Fitting a minibinder to a phage head-tail joining protein

A serine sits in the middle of this site on the phage head-tail joining protein, a small polar residue among greasy helical side chains. Our binder is an 81-residue miniprotein that lays its first helix across it. Every structure here is a model, and every effect on binding is predicted by computation, with nothing measured.

Target sequence: MSFSIDDNITSELQKLGNKAKRISNKAVRESAPIFAEELKAQTPYENVSDRSWKAQRQMDKKTGKKTTFKHMKDDIQVSGVDQYGHVNVGFGEDTYWRVHFVELGTVNQKANPFIERAIDSSKEEYESKISSVIRSELGL

Starting binder: HNFFMNAQAALRLVFKFIYEKFKKRIDNMKLSKEEKKELKLKVLDQLQEQYDKVSKQLPKDKEVYEMAQEDFKEWKEEAKQ

The two are predicted to dock like this:
């Protein structure tokens, strides 16, 4: 092998390797909405009774907290990439306490694992989007 | 929930696509079969070293790391044929 071929390949590999972390983070950030949209589609609207909100309003009077009614479906948040490379998709403070009751069920409510379904349903599209972003960044 | 909790899986794909790019380029070179084999193995050694360096800058994921190491092993075996 000639010296010039080895230098060119080695230099290009180093250049692409230096970009690899940025490309990986970009792919995750740009693909997170795919899961967020599927999570929203799978998240049910709750039946919220007047009794449930009356009890919450009573507790708010006692504690001084002002809880806002919000459906889980309308409280889905997507974070930016944190210092550890994580993108967080989840439920906000007003609804997160209800999520595990719906997902796992109670004695009076059958489990509805909508988060698990959203993960499973979005996997192929999410992976396809990840691949597309990576190919674009690499000039493929 | 952190269904995208780290970028390690994406990093594994980055290195897969980098190797696919160089494999295709090497296969199209006017080189002997033995020269192509040697160049692919050289590229894979460098890529594996860079993968190890970059992956340490991301949150640890033992399962993905092991899968990436198996990828490099498989690509090296393919290149030897």
């Amino acid at each position: 092998m000639s010296f010039s071929i080895d230098d060119n390949i080695t230099s290009e590999l180093q250049k692409l390797g230096n970009k690899a972390k940025r490309i990986s983070n970009k792919a995750v950030r740009e693909s997170a909405p795919i899961f967020a949209e599927e999570l929203k589609a799978q998240t049910p609207y709750e039946n919220v009774s007047d009794r449930s909100w009356k009890a919450q309003r009573q507790m708010d009077k006692k504690t001084g907290k002002k809880t806002t009614f919000k459906h889980m479906k309308d409280d889905i948040q997507v974070s930016g990439v944190d210092q550890y490379g994580h993108v967080n998709v989840g439920f906000g403070e007003d609804t997160y306490w209800r999520v595990h009751f719906v997902e796992l069920g109670t004695v009076n409510q059958k489990a509805n694992p909508f988060i698990e379904r959203a993960i499973d349903s979005s996997k192929e599209e999410y992976e396809s989007k990840i691949s597309s972003v990576i190919r674009s960044e690499l000039g493929l | 929930h952190n269904f995208f909790m780290n970028a390690q899986a994406a990093l594994r794909l980055v290195f897969k696509f980098i190797y696919e790019k160089f494999k295709k380029r090497i296969d199209n070179m006017k080189l002997s079969k033995e020269e192509k084999k040697e160049l692919k193995l050289k590229v894979l050694d460098q890529l594996q070293e860079q993968y190890d360096k970059v992956s340490k800058q991301l949150p640890k994921d033992k399962e993905v790391y092991e899968m990436a190491q198996e990828d490099f092993k498989e690509w090296k075996e393919e290149a030897k044929q």

That serine is the target's S24, which hydrogen bonds to the binder's backbone at A7 and L11. Farther along, the binder's first helix meets target L16, A20, I23 and I134, while its second covers target L13. Each trial is compared with the parent sequence, the best design up to that point.

What does Q57E do in the binder's second helix? Prediction: computed binding holds steady. The glutamine rests against target K21, and glutamate keeps that contact while adding a salt bridge. Exposed charge pairs compete with water, which may be why this one earns so little.

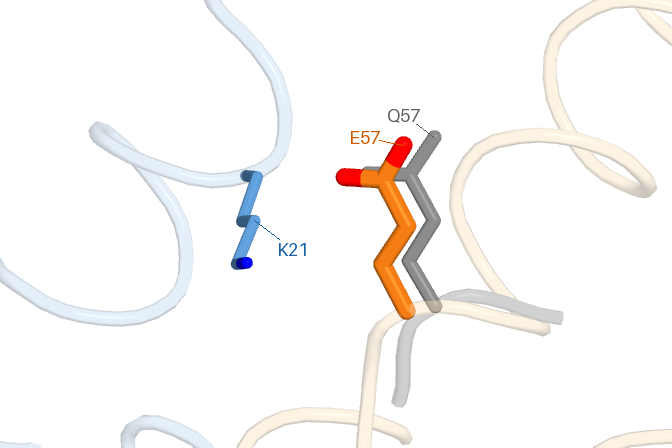
Q57E beside target K21, with the old side chain gray, the new one orange and target residues blue. The close-ups each come from a single predicted structure, whose polar contacts are dashed; the discussion ignores those that don't recur across predictions.

How does F22W fare in the first helix? Prediction: it ties with the parent sequence. The phenylalanine touches target I9, E12, L13 and L16. The larger tryptophan keeps all but L16, and contacts elsewhere are both gained and lost.

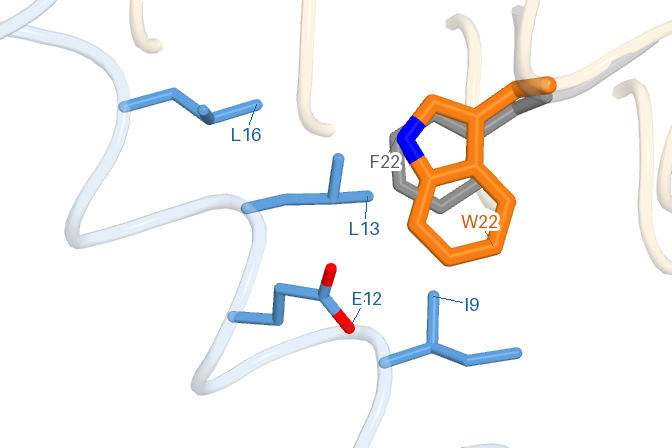
F22W with target I9, E12, L13 and L16.

What about F3L/M5I/V43I? Prediction: the modelled interaction is about as strong as before. In the binder's N-terminal loop, L3 keeps target F35, adds I115 and forms a backbone hydrogen bond with V89. I5 reaches target V28, A32 and Y126, where methionine only grazed G85 and H86. In the second helix, I43 picks up target I9 as binder L39 loses it. Extra contacts do not guarantee a gain.

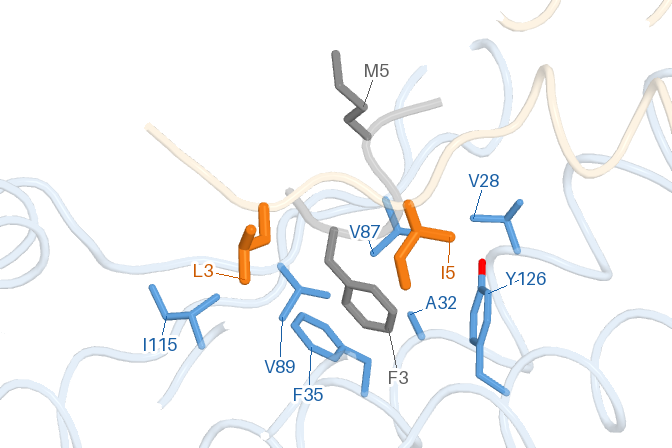
M5I and F3L near target V28, A32, F35, V89 and Y126, with the old binder overlaid on the new pose.

Does V14L/F15W/L39V change things? Prediction: the modelled interaction gets weaker. L14 adds target L138 to the valine's contacts, W15 still touches A20, and the shorter V39 loses M1 and scarcely reaches I9. Binder A7 loses its hydrogen bond to target S24, and L11 its packing on A20 and S24. Added bulk may displace the first helix, though no single mutation can be blamed.

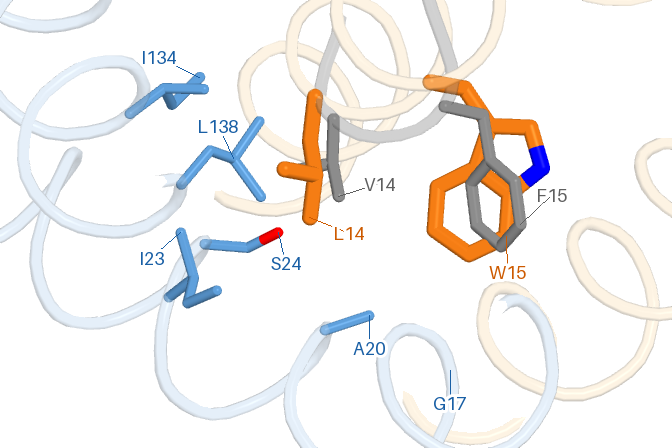
V14L and F15W near target A20, I23, S24, I134 and L138.

What happens with F4P/N6Q/F17V? Prediction: there is no real change. Binder positions 4 and 6, in the loop, have little target contact before or after. In the first helix, V17 keeps target I134 and R135 and trades S131 for L138, so an aromatic ring appears dispensable there.

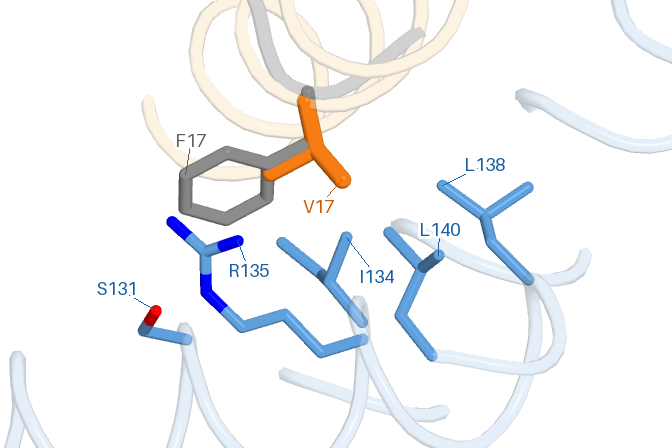
F17V with target S131, I134, R135 and L138.

How does E35P affect the design? Prediction: it comes out level. This glutamate, early in the binder's second helix, only brushes target M1, and proline makes no lasting contact. There seems to be little at stake.

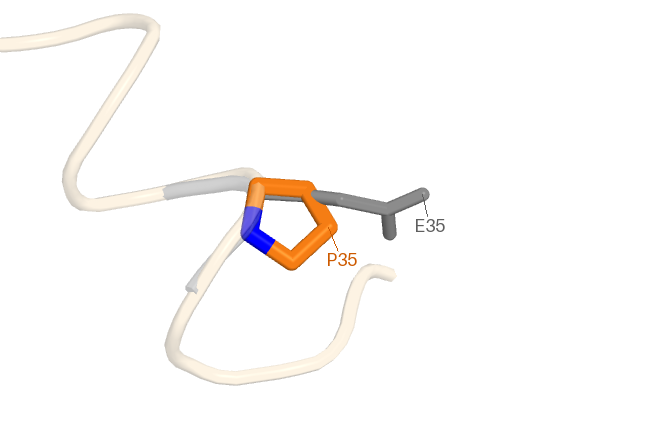
E35P, with the old binder overlaid on the new pose and no target residue near enough to draw.

And K42R, farther along that helix? Prediction: computed binding stays put. Lysine forms a salt bridge with target D6, and arginine preserves it while adding some packing. Either positive side chain seems to serve.

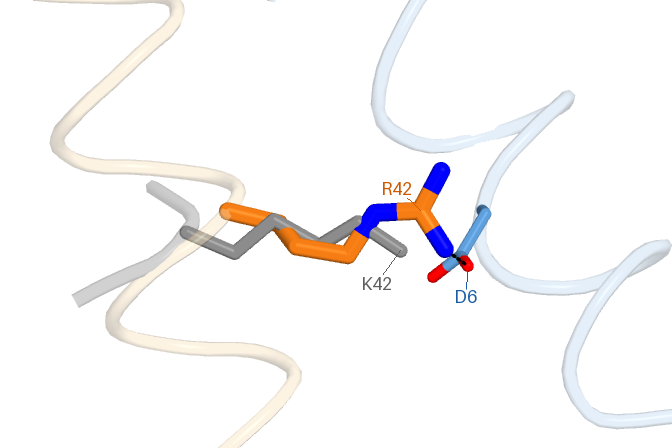
K42R beside target D6.

What comes of A7Y/F15I/R25F? Prediction: the design falls far behind, and the model cannot place it on the target with confidence. In the parent sequence, these first-helix residues supply a backbone hydrogen bond to target S24, packing on A20 and a salt bridge to E12, respectively. Tyrosine may be too large for position 7, and phenylalanine cannot pair with a charge, but without a reliable structure these are guesses.

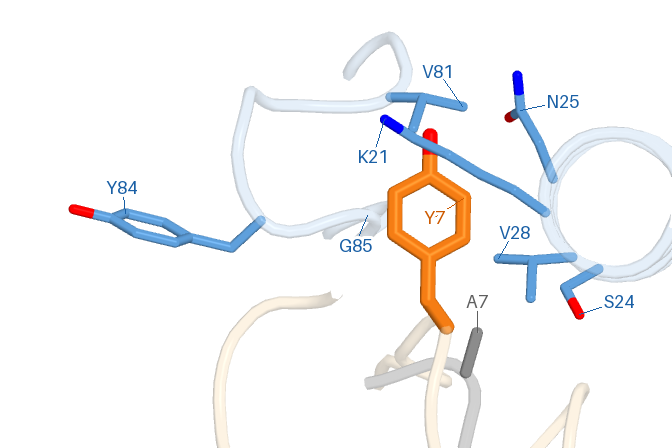
A7Y near target S24, N25, V28, V81 and G85.

What does F3L do alone? Prediction: it performs much like the parent sequence. The leucine leaves target F35 and only skims V87 and N88. Giving up that contact at so little cost suggests that F3 is not a firm anchor.

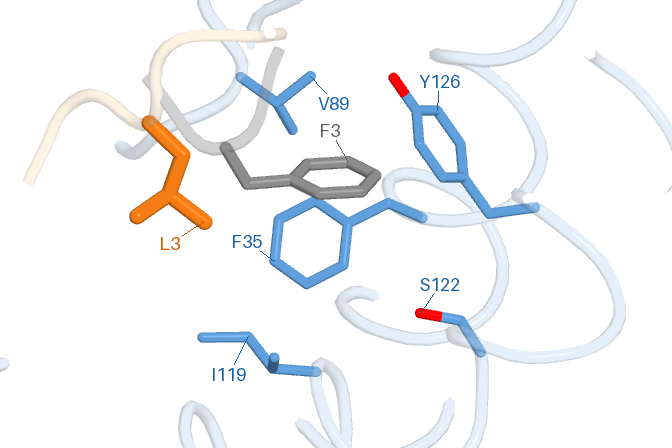
F3L near target F35, V89, I119 and Y126.

How about A10K in the first helix? Prediction: computed binding goes down. Alanine sits against target S24, whereas lysine reaches to V28. Both backbone hydrogen bonds to S24 disappear, binder L11 leaves target A20, and binder K21 ends up near the like-charged target K19. A long, charged side chain probably keeps the helix from settling into this close fit.

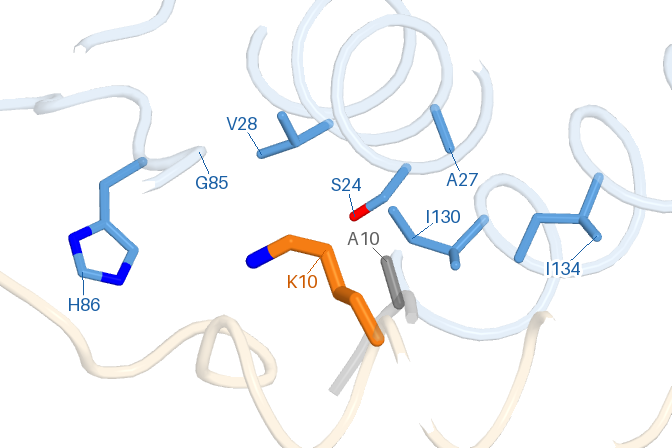
A10K near target S24, A27, V28 and I130.

What is the effect of F4L in the loop? Prediction: the modelled interaction gets stronger. The phenylalanine hardly meets target H86 and V87, but leucine nestles against F35, I119, K123 and Y126. Binder F3 gives up F35, while N2 gains a hydrogen bond to target D120 and the M5 backbone gains one to Y126. The loop appears to rearrange around a leucine that suits this largely hydrophobic patch. F4L joins the parent sequence.

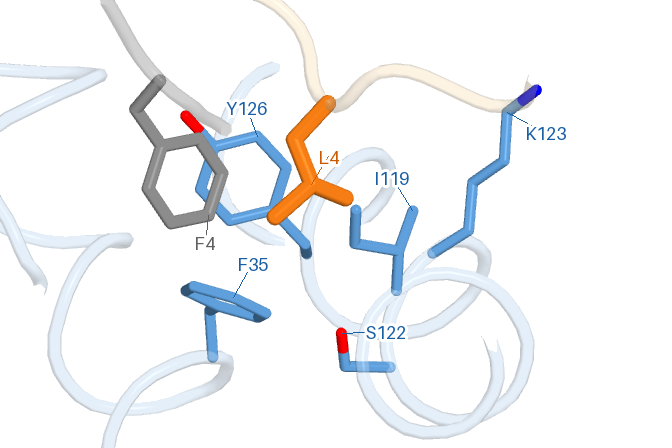
F4L with target F35, I119, K123 and Y126, with the old binder overlaid on the new pose.

Does Q50M matter in the second helix? Prediction: it makes no clear difference. Glutamine hydrogen bonds to target Q14 and the L13 backbone, while methionine lies against L13, Q14 and G17. Polar contacts seem to be exchanged for packing of similar value, and the parent sequence stays as it is.

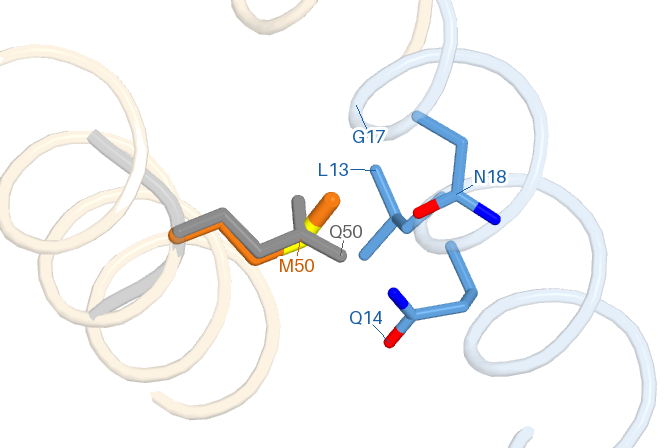
Q50M with target L13, Q14 and G17.

What does N6S/A7V/Q50M do? Prediction: it outperforms the parent sequence in silico. S6 touches target H86, where asparagine only grazed V28. V7 keeps the hydrogen bond to target S24, packs against N25, V28, V81 and G85, and adds a backbone hydrogen bond with G85. M50 repeats its earlier contacts. Since Q50M alone was neutral, the gain probably comes from the other two, plausibly from valine filling space that alanine left empty, although they are not tested separately. All three mutations carry forward.

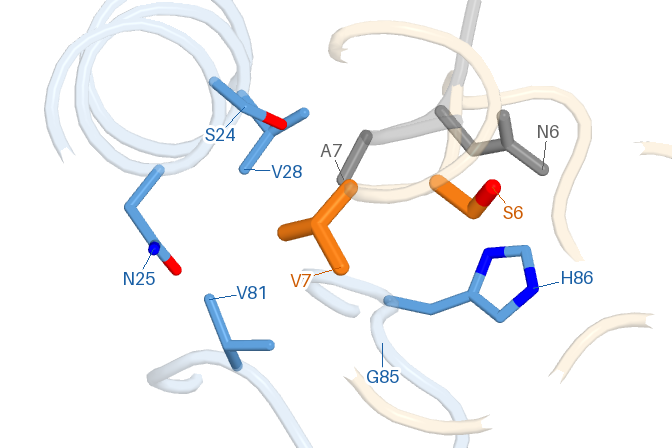
A7V and N6S with target S24, N25, V28, V81, G85 and H86.

What about Q8N, next door? Prediction: the result is a draw. Glutamine has no consistent target contact, and asparagine just brushes Y84. Binder V7 loses its hydrogen bond to target S24 without an evident penalty, so that bond alone does not seem decisive.

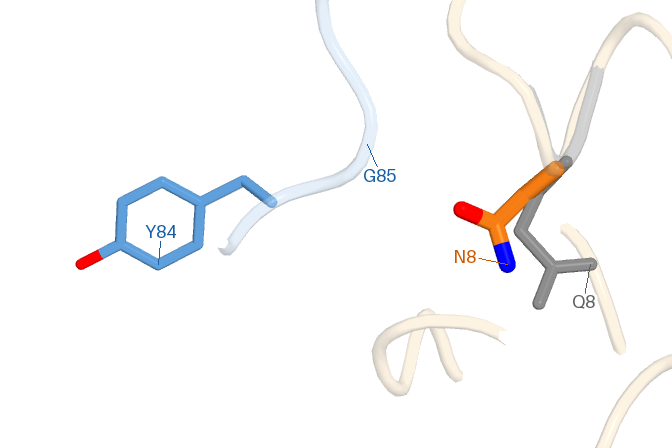
Q8N near target Y84 and G85.

How does F3Y/K21Q/F22Y compare? Prediction: it underperforms in silico. Y3 loses the contacts F3 now makes with target F35 and I119. In the first helix, Q21 keeps target L140 but drops L16, and Y22 also leaves L16 while hydrogen bonding to E12. Binder V7 again loses its bond to target S24. Reduced hydrophobic packing could explain the result, but the mutations' shares are unknown.

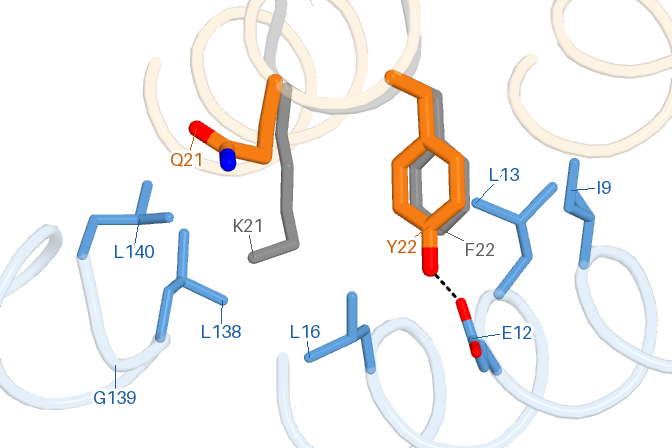
F22Y and K21Q near target I9, E12, L13, L16 and L140.

What does L39I do in the second helix? Prediction: computed binding is essentially unchanged. Leucine rests on target I9, while isoleucine only skims D6 and I9. This peripheral contact seems to count for little.

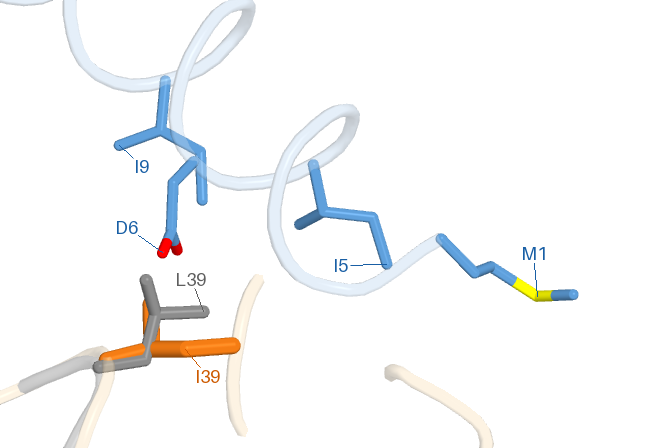
L39I near target M1, D6 and I9.

The best design overall is the starting binder with F4L/N6S/A7V/Q50M. It comes out ahead of the start in the prediction, with a confidently modelled interface.

Final binder: HNFLMSVQAALRLVFKFIYEKFKKRIDNMKLSKEEKKELKLKVLDQLQEMYDKVSKQLPKDKEVYEMAQEDFKEWKEEAKQ

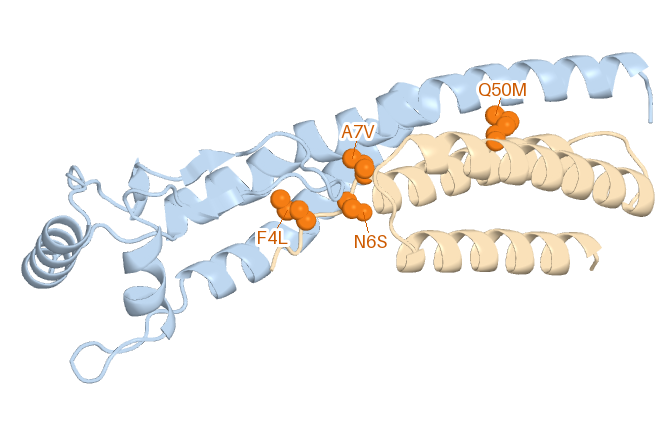
The final complex, with the target pale blue, the binder pale orange and the side chains that differ from the start as orange spheres.

So what does this target want? The predictions favor a binder helix lying close against target S24, with a compact hydrophobic valine at position 7 and a small alanine at 10. Ahead of that helix, they favor leucine at 4, which finishes against target A32, F35, V89 and Y126, and serine at 6 in company with V7. Binder L11, V14, I18, F22, V43 and L47 cover the greasy surface around target L13, L16, A20 and I134. Positive side chains at 25 and 42 pair with target E12 and D6, though their worth is not isolated.

Binder positions 8, 17, 35, 50 and 57 tolerate the substitutions tried. The predictions argue against lysine at 10 and, less certainly because those mutations came in groups, against tyrosine at 7, added bulk at 14 and 15, and more polar replacements at 3 and 22. Above all, they favor filling nearby hydrophobic space without crowding the helix away from the target's serine.